Substitutions in a minibinder against a Flammeovirga DUF1320 protein

The starting design was a helical minibinder of 86 residues with no well-defined position on its target, a DUF1320 family protein from an unclassified Flammeovirga. The target sequence may represent one domain of that protein. All structures here were computed, and every verdict on binding came from assessing those modelled interfaces rather than from measurement.

Target sequence: MFITYEEMSTVIYEYSLTEITTQTDVEFQIAAAIQEMSSYLHSNYDTEAIFNATGEERNKLLVEFGKSIAIYYVIRVCNSDYLFDKAQLYYDNAIAWLTKVAGNNNVAPNLPLKKDDDGEVKIKSRYASNTKFNHSF

Starting binder sequence: SAYELLDMGARFIEAAYLVFYEIYLDEEVSIKKKEKYLKNFYNSVVERFLEKVKSKGYEKYKKIVDYIIEILKIMYETFLKLVRQQ

Each design was built on the best one so far, called the reference, and compared with it. Substitutions always refer to the binder.

Design 1. The substitutions p.Tyr37Phe and p.Val45Met, both in the second helix, removed a hydroxyl and lengthened a hydrophobic side chain. With the starting binder unplaced, neither old residue had known partners. The pair was predicted to impair binding and was dropped. The position of the binder remained uncertain, and the cost could not be assigned to either change.

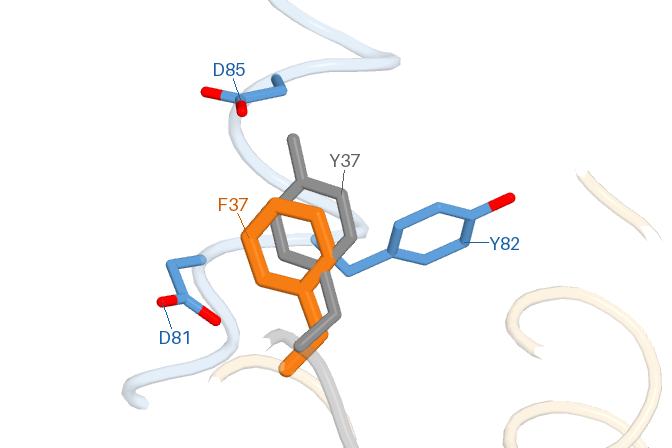
The p.Tyr37Phe substitution near target Asp81, Tyr82 and Asp85, with the old side chain in gray, the new one in orange and target residues in blue. Dashes in these pictures mark polar contacts in a single prediction; the discussion ignores those that don't recur across predictions.

Design 2. In the same helix, p.Phe41Tyr added a hydroxyl to a ring whose contacts were likewise undefined. It was predicted to be tolerated, with about the same result as the reference, which stayed in place. The binder still lacked a reliable placement, so this said little about what a formed interface would accept.

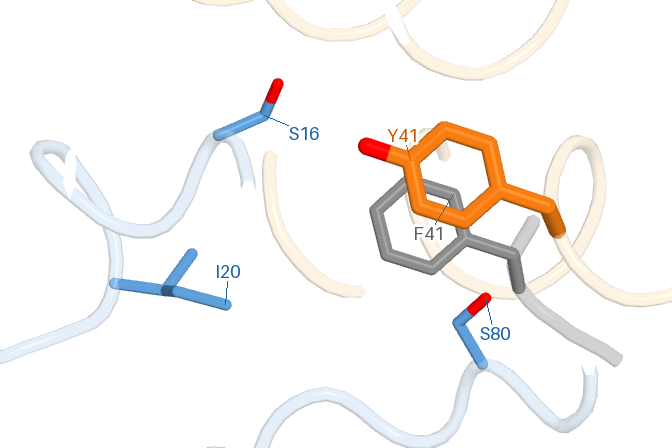
The p.Phe41Tyr substitution, with target Ser16, Ile20 and Ser80.

Design 3. With p.Tyr37Arg, an aromatic residue with no established partners became a flexible, positively charged one. Computed binding went down, and tyrosine was kept. No dependable arrangement emerged, leaving no contacts to explain the decline.

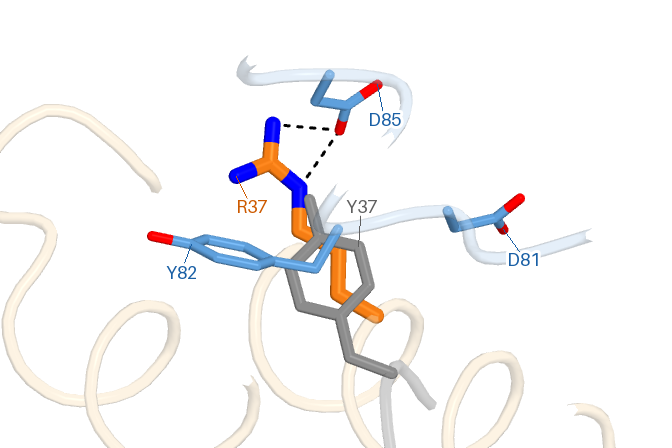
The p.Tyr37Arg substitution, with target Asp81, Tyr82 and Asp85.

Design 4. In the first helix, p.Ile23Val shortened a branched side chain by one carbon, again at a position with no assignable contacts. The design was predicted to bind worse and was set aside. Valine offers less hydrophobic surface, but without a settled complex that explanation remained a guess.

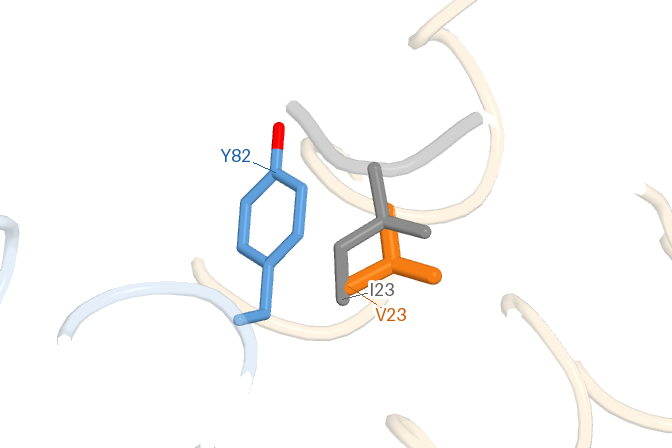
The p.Ile23Val substitution, with target Tyr82.

Design 5. The substitution p.Arg48Gly removed a long, charged side chain, of unknown contacts, from the second helix. It was predicted to improve binding greatly, and this design became the reference. The binder now took a definite position, with its first two helices against the target's stretches from Tyr15 to Ile20 and from Val77 to Lys86. Gly48 itself only grazed target Val77. Because glycine contributes little contact and usually destabilizes helices, the likeliest inference was that arginine's bulk or charge had obstructed docking.

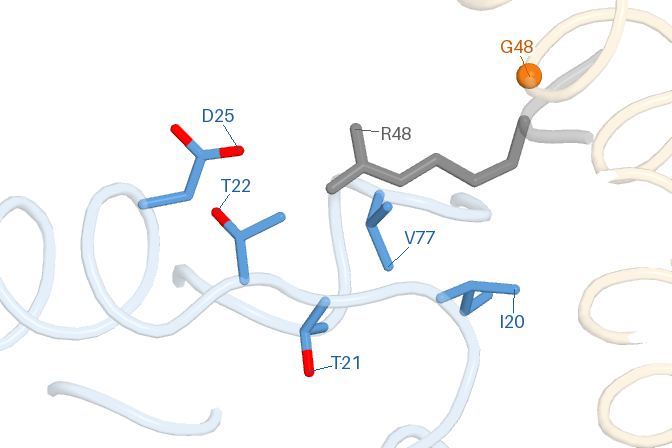
The p.Arg48Gly substitution, with target Ile20, Thr21, Thr22, Asp25 and Val77.

Design 6. Here p.Glu22Trp in the first helix accompanied p.Phe41Leu in the second. Glu22 had formed a salt bridge with target Lys86, while Phe41 had rested against target Cys78 and Ser80. The combination was predicted to be severely damaging and was discarded. The binder could no longer be placed reliably. Tryptophan cannot form a salt bridge and leucine lacks a broad ring face, so either change, or both, could have been responsible.

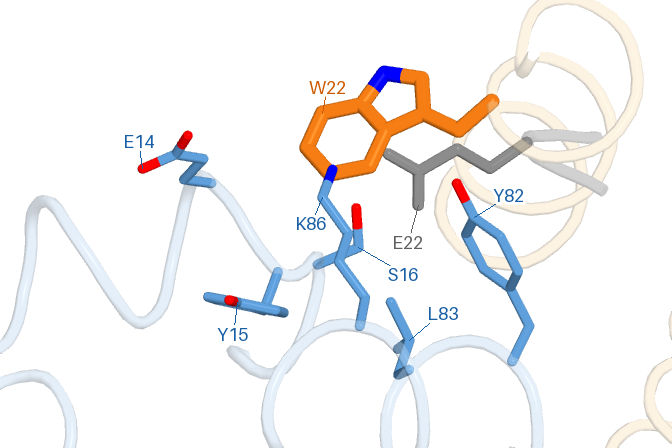
The p.Glu22Trp substitution, with target Glu14, Tyr15, Ser16, Tyr82, Leu83 and Lys86.

Design 7. This design combined p.Glu14Ala in the first helix with p.Tyr37Trp. Binder Glu14 had touched target Glu19, bringing two negative charges together. Tyr37 had lain against target Asp81, Tyr82 and Asp85 and hydrogen-bonded to Asp85. Computed binding fell sharply, and the reference stood. The defined docking disappeared even though a like-charge pairing had been removed. Tryptophan may have fitted poorly where tyrosine supplied both a ring and a hydroxyl, although the alanine could also have contributed.

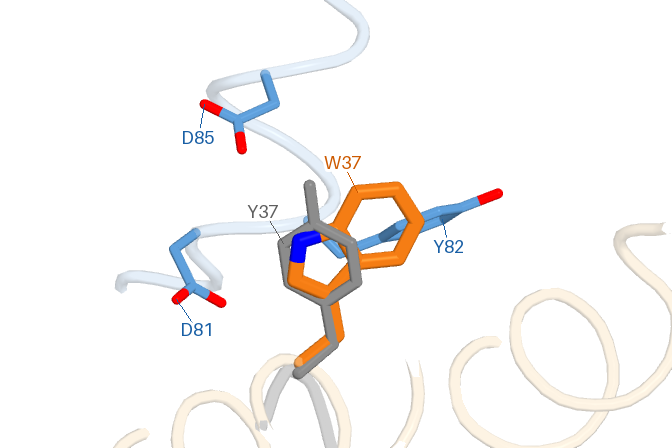
The p.Tyr37Trp variant laid onto the earlier design's pose, with target Asp81, Tyr82 and Asp85.

Design 8. On its own, p.Glu14Lys reversed the charge of the binder residue lying against target Glu19. The design was predicted to bind much worse and was not retained. Lys14 did touch Glu19 and form a salt bridge with it, and binder Asp26 gained contact with target Tyr82, but the bridge from binder Glu22 to target Lys86 was lost. These changes did not readily explain so large a decline. An attractive local charge pair was evidently no guarantee of a better interface overall.

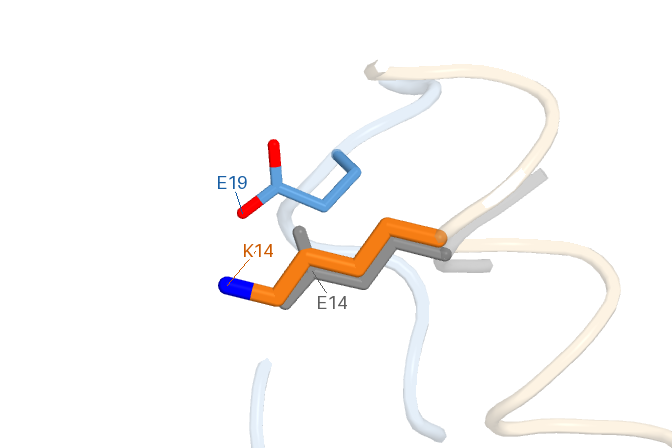
The p.Glu14Lys substitution, with target Glu19.

Design 9. In the first helix, p.Phe12Arg put a charged chain in place of a ring that had leaned on target Ile20. This was expected to hurt binding badly, so phenylalanine stayed. Arg12 found no consistent partner, and its neighbours shifted. Binder Ala15 left target Ile20 and made a backbone hydrogen bond to target Ser16. Binder Glu14 left target Glu19 to hydrogen-bond with target Tyr13, which binder Leu18 also contacted. The ring had probably held this end of the helix on a hydrophobic spot, and the new contacts did not compensate.

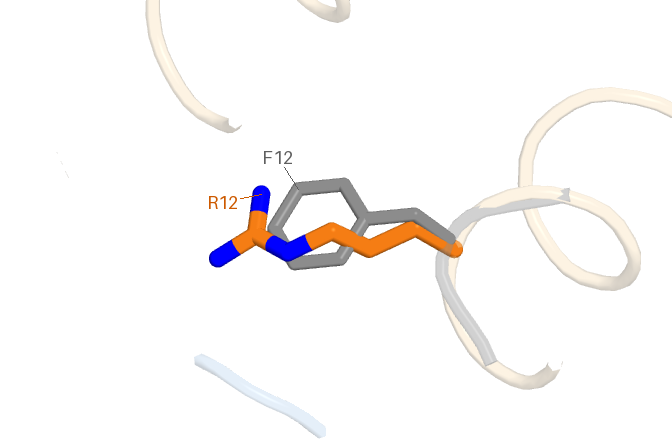
The p.Phe12Arg substitution, with the old binder laid onto the new pose and no target residue close enough to draw.

Design 10. The substitution p.Tyr37Lys came with p.Gly57His. Tyr37 had engaged target Asp81, Tyr82 and Asp85, whereas Gly57, in a loop, had no regular contact with the target. Together they were predicted to impair binding severely, and neither was kept. The placement became uncertain again. Lysine might suit two aspartates electrostatically, but it cannot reproduce a ring's packing. Histidine might also have strained a loop that relied on glycine's flexibility, and the two effects could not be separated.

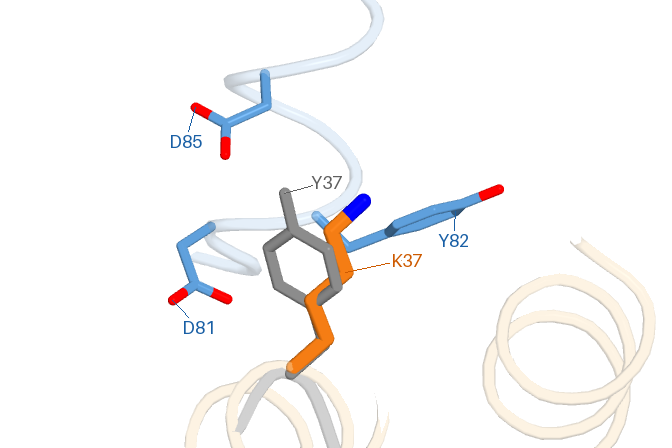
The p.Tyr37Lys variant laid onto the earlier design's pose, with target Asp81, Tyr82 and Asp85.

Design 11. With p.Leu18Asn, a first-helix leucine that had sat against target Ser16 became a polar amide. Computed binding was essentially unchanged, and the reference was retained. Asn18 only brushed Ser16, suggesting that leucine's contact with this small, polar residue had been worth little.

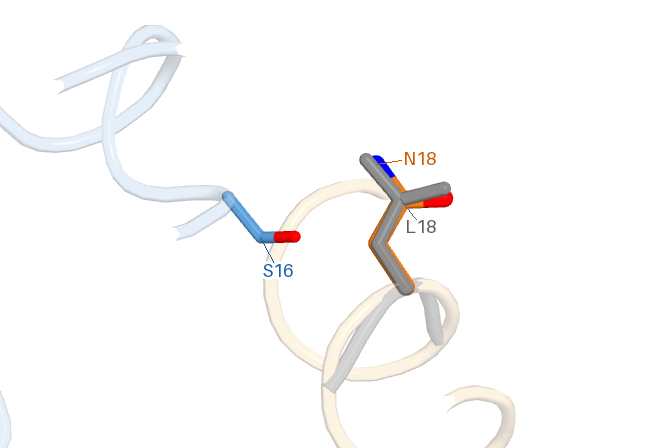
The p.Leu18Asn substitution, with target Ser16.

Design 12. Next door, p.Val19Leu enlarged a residue that had been in faint contact with target Tyr15, Ser16, Ser80 and Leu83. The change was predicted to be damaging and was dropped. Leu19 pressed against target Tyr82 and Leu83, but binder Leu18, Phe41 and Ser44 lost their contacts with target Ser16, Ser80 and Asn79, respectively. The larger side chain probably acted as a wedge, improving its own packing while displacing both helices.

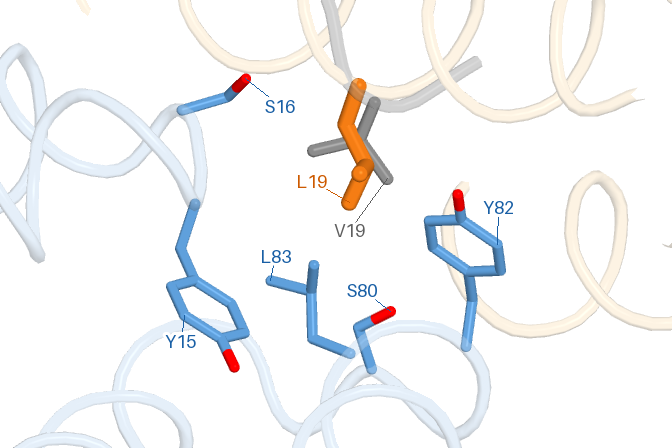
The p.Val19Leu substitution, with target Tyr15, Ser16, Ser80, Tyr82 and Leu83.

Design 13. This design paired p.Phe12Trp with p.Glu14Lys, at positions that had touched target Ile20 and Glu19, respectively. It was predicted to bind better and became the reference, carrying both substitutions forward alongside Gly48. Trp12 reached both Ile20 and Val77 of the target. Lys14 lay against Glu19 without a salt bridge, and the bridge between binder Glu22 and target Lys86 was lost. Since the lysine alone had been unfavorable in design 8, the gain probably came from the larger ring spanning two hydrophobic residues. Tryptophan was not tried alone, so whether lysine helped in its presence remained open.

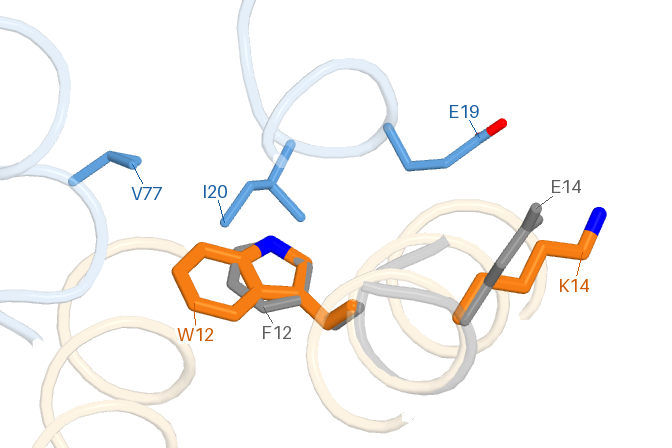
The p.Phe12Trp and p.Glu14Lys substitutions, with target Glu19, Ile20 and Val77.

Design 14. The substitution p.Trp12Met exchanged the ring spanning target Ile20 and Val77 for a slender, flexible hydrophobic chain. Computed binding dropped steeply, and tryptophan was kept. Met12 held no lasting contact, and binder Arg11, Ala15 and Asn40 lost their packing against target Glu19, Ile20 and Asp81, respectively. Taken with the arginine in design 9, this suggested that the site called for a broad, rigid aromatic surface, and that hydrophobicity alone was insufficient.

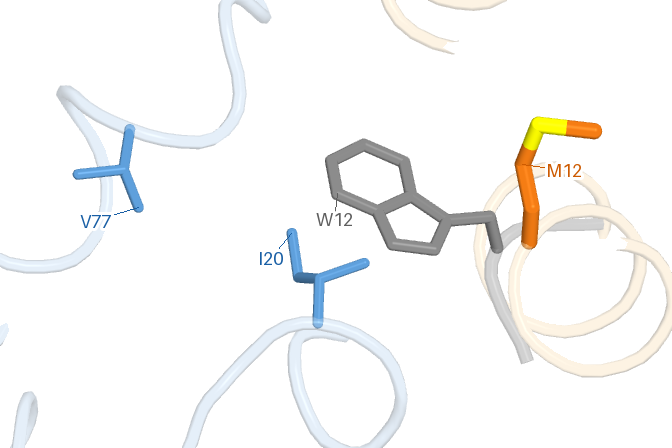
The p.Trp12Met substitution, with target Ile20 and Val77.

Design 15. Two second-helix residues grew through p.Phe41Tyr and p.Val45Phe. Phe41 had contacted target Cys78 and Ser80, and Val45 had just reached Cys78. The pair was expected to hurt binding greatly and was discarded. No reliable docking remained, possibly because the larger side chains crowded the surface around Cys78. Tyr41 had been neutral in design 2, but that binder had no defined placement, so the blame could not be put on Phe45 alone.

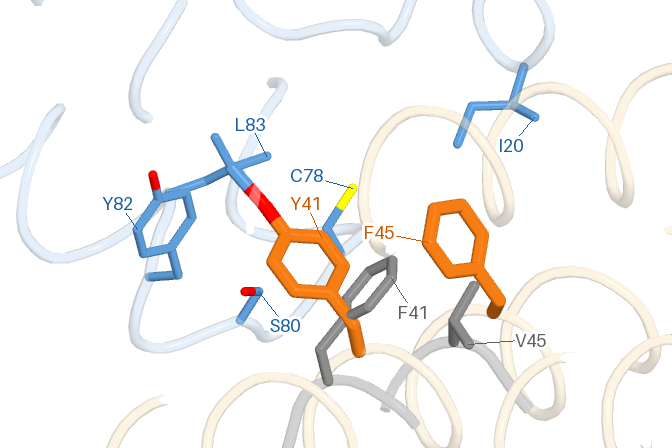
The p.Phe41Tyr and p.Val45Phe substitutions, with target Ile20, Cys78, Ser80, Tyr82 and Leu83.

Design 16. The substitution p.Leu18Asn was repeated, now alongside Trp12 and Lys14, with the leucine again resting on target Ser16. It was predicted to be advantageous, and the design became the reference. Asn18 made only a glancing contact with Ser16, while binder Ser44, on the other helix, gained a hydrogen bond to the backbone of target Asn79. Releasing the leucine contact may have let the binder settle differently. As the same substitution had been neutral in design 11, its benefit apparently depended on the surrounding sequence.

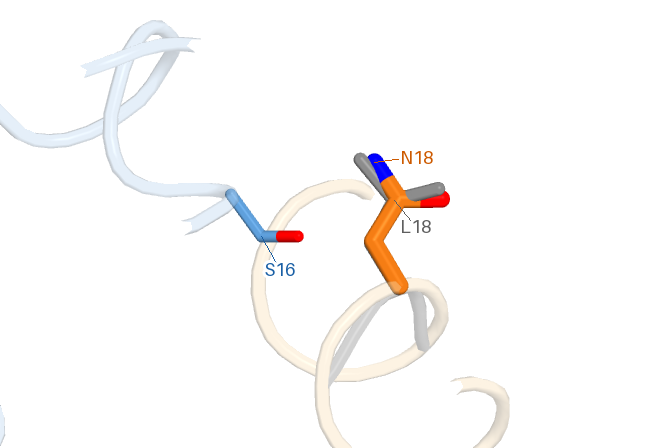
The p.Leu18Asn substitution, with target Ser16.

Design 16 was the best overall, carrying p.Phe12Trp, p.Glu14Lys, p.Leu18Asn and p.Arg48Gly. It was predicted to bind far better than the starting design, with a confidently modelled interface.

Final binder sequence: SAYELLDMGARWIKAAYNVFYEIYLDEEVSIKKKEKYLKNFYNSVVEGFLEKVKSKGYEKYKKIVDYIIEILKIMYETFLKLVRQQ

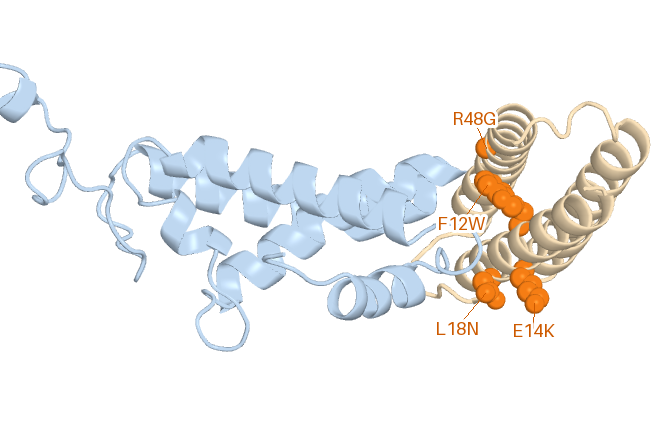
The final complex, with the target in pale blue, the binder in pale orange and side chains that differ from the start as orange spheres.

For this target, the predictions favored a large aromatic residue at binder position 12, with tryptophan covering target Ile20 and Val77, and ample clearance at position 48, where glycine replaced arginine. Around the tryptophan in the final model, binder Ala15 touched target Ile20, Arg11 formed a salt bridge with target Glu19, and Lys14 lay against that same glutamate. A compact valine suited position 19, and polar asparagine suited position 18 once Trp12 and Lys14 were present. Binder Glu22 hydrogen-bonded to target Ser16 and again bridged to Lys86, while binder Ile23 and Asp26 met target Tyr82, the aspartate through a hydrogen bond.

On the second helix, the predictions favored keeping Tyr37, with its ring against target Asp81, Tyr82 and Asp85 and a hydrogen bond to Asp85, and Phe41, against target Cys78 and Ser80. Much of that evidence came from paired substitutions or unplaced binders. Small polar residues completed the modelled interface, with binder Asn40 hydrogen-bonding to target Asp81 and binder Ser44 to the backbone of target Cys78 and Asn79. The predictions argued against flexible side chains at position 12, extra bulk at 19, shortening Ile23, enlarging 41 and 45 together, and reversing the charge at 14 on its own.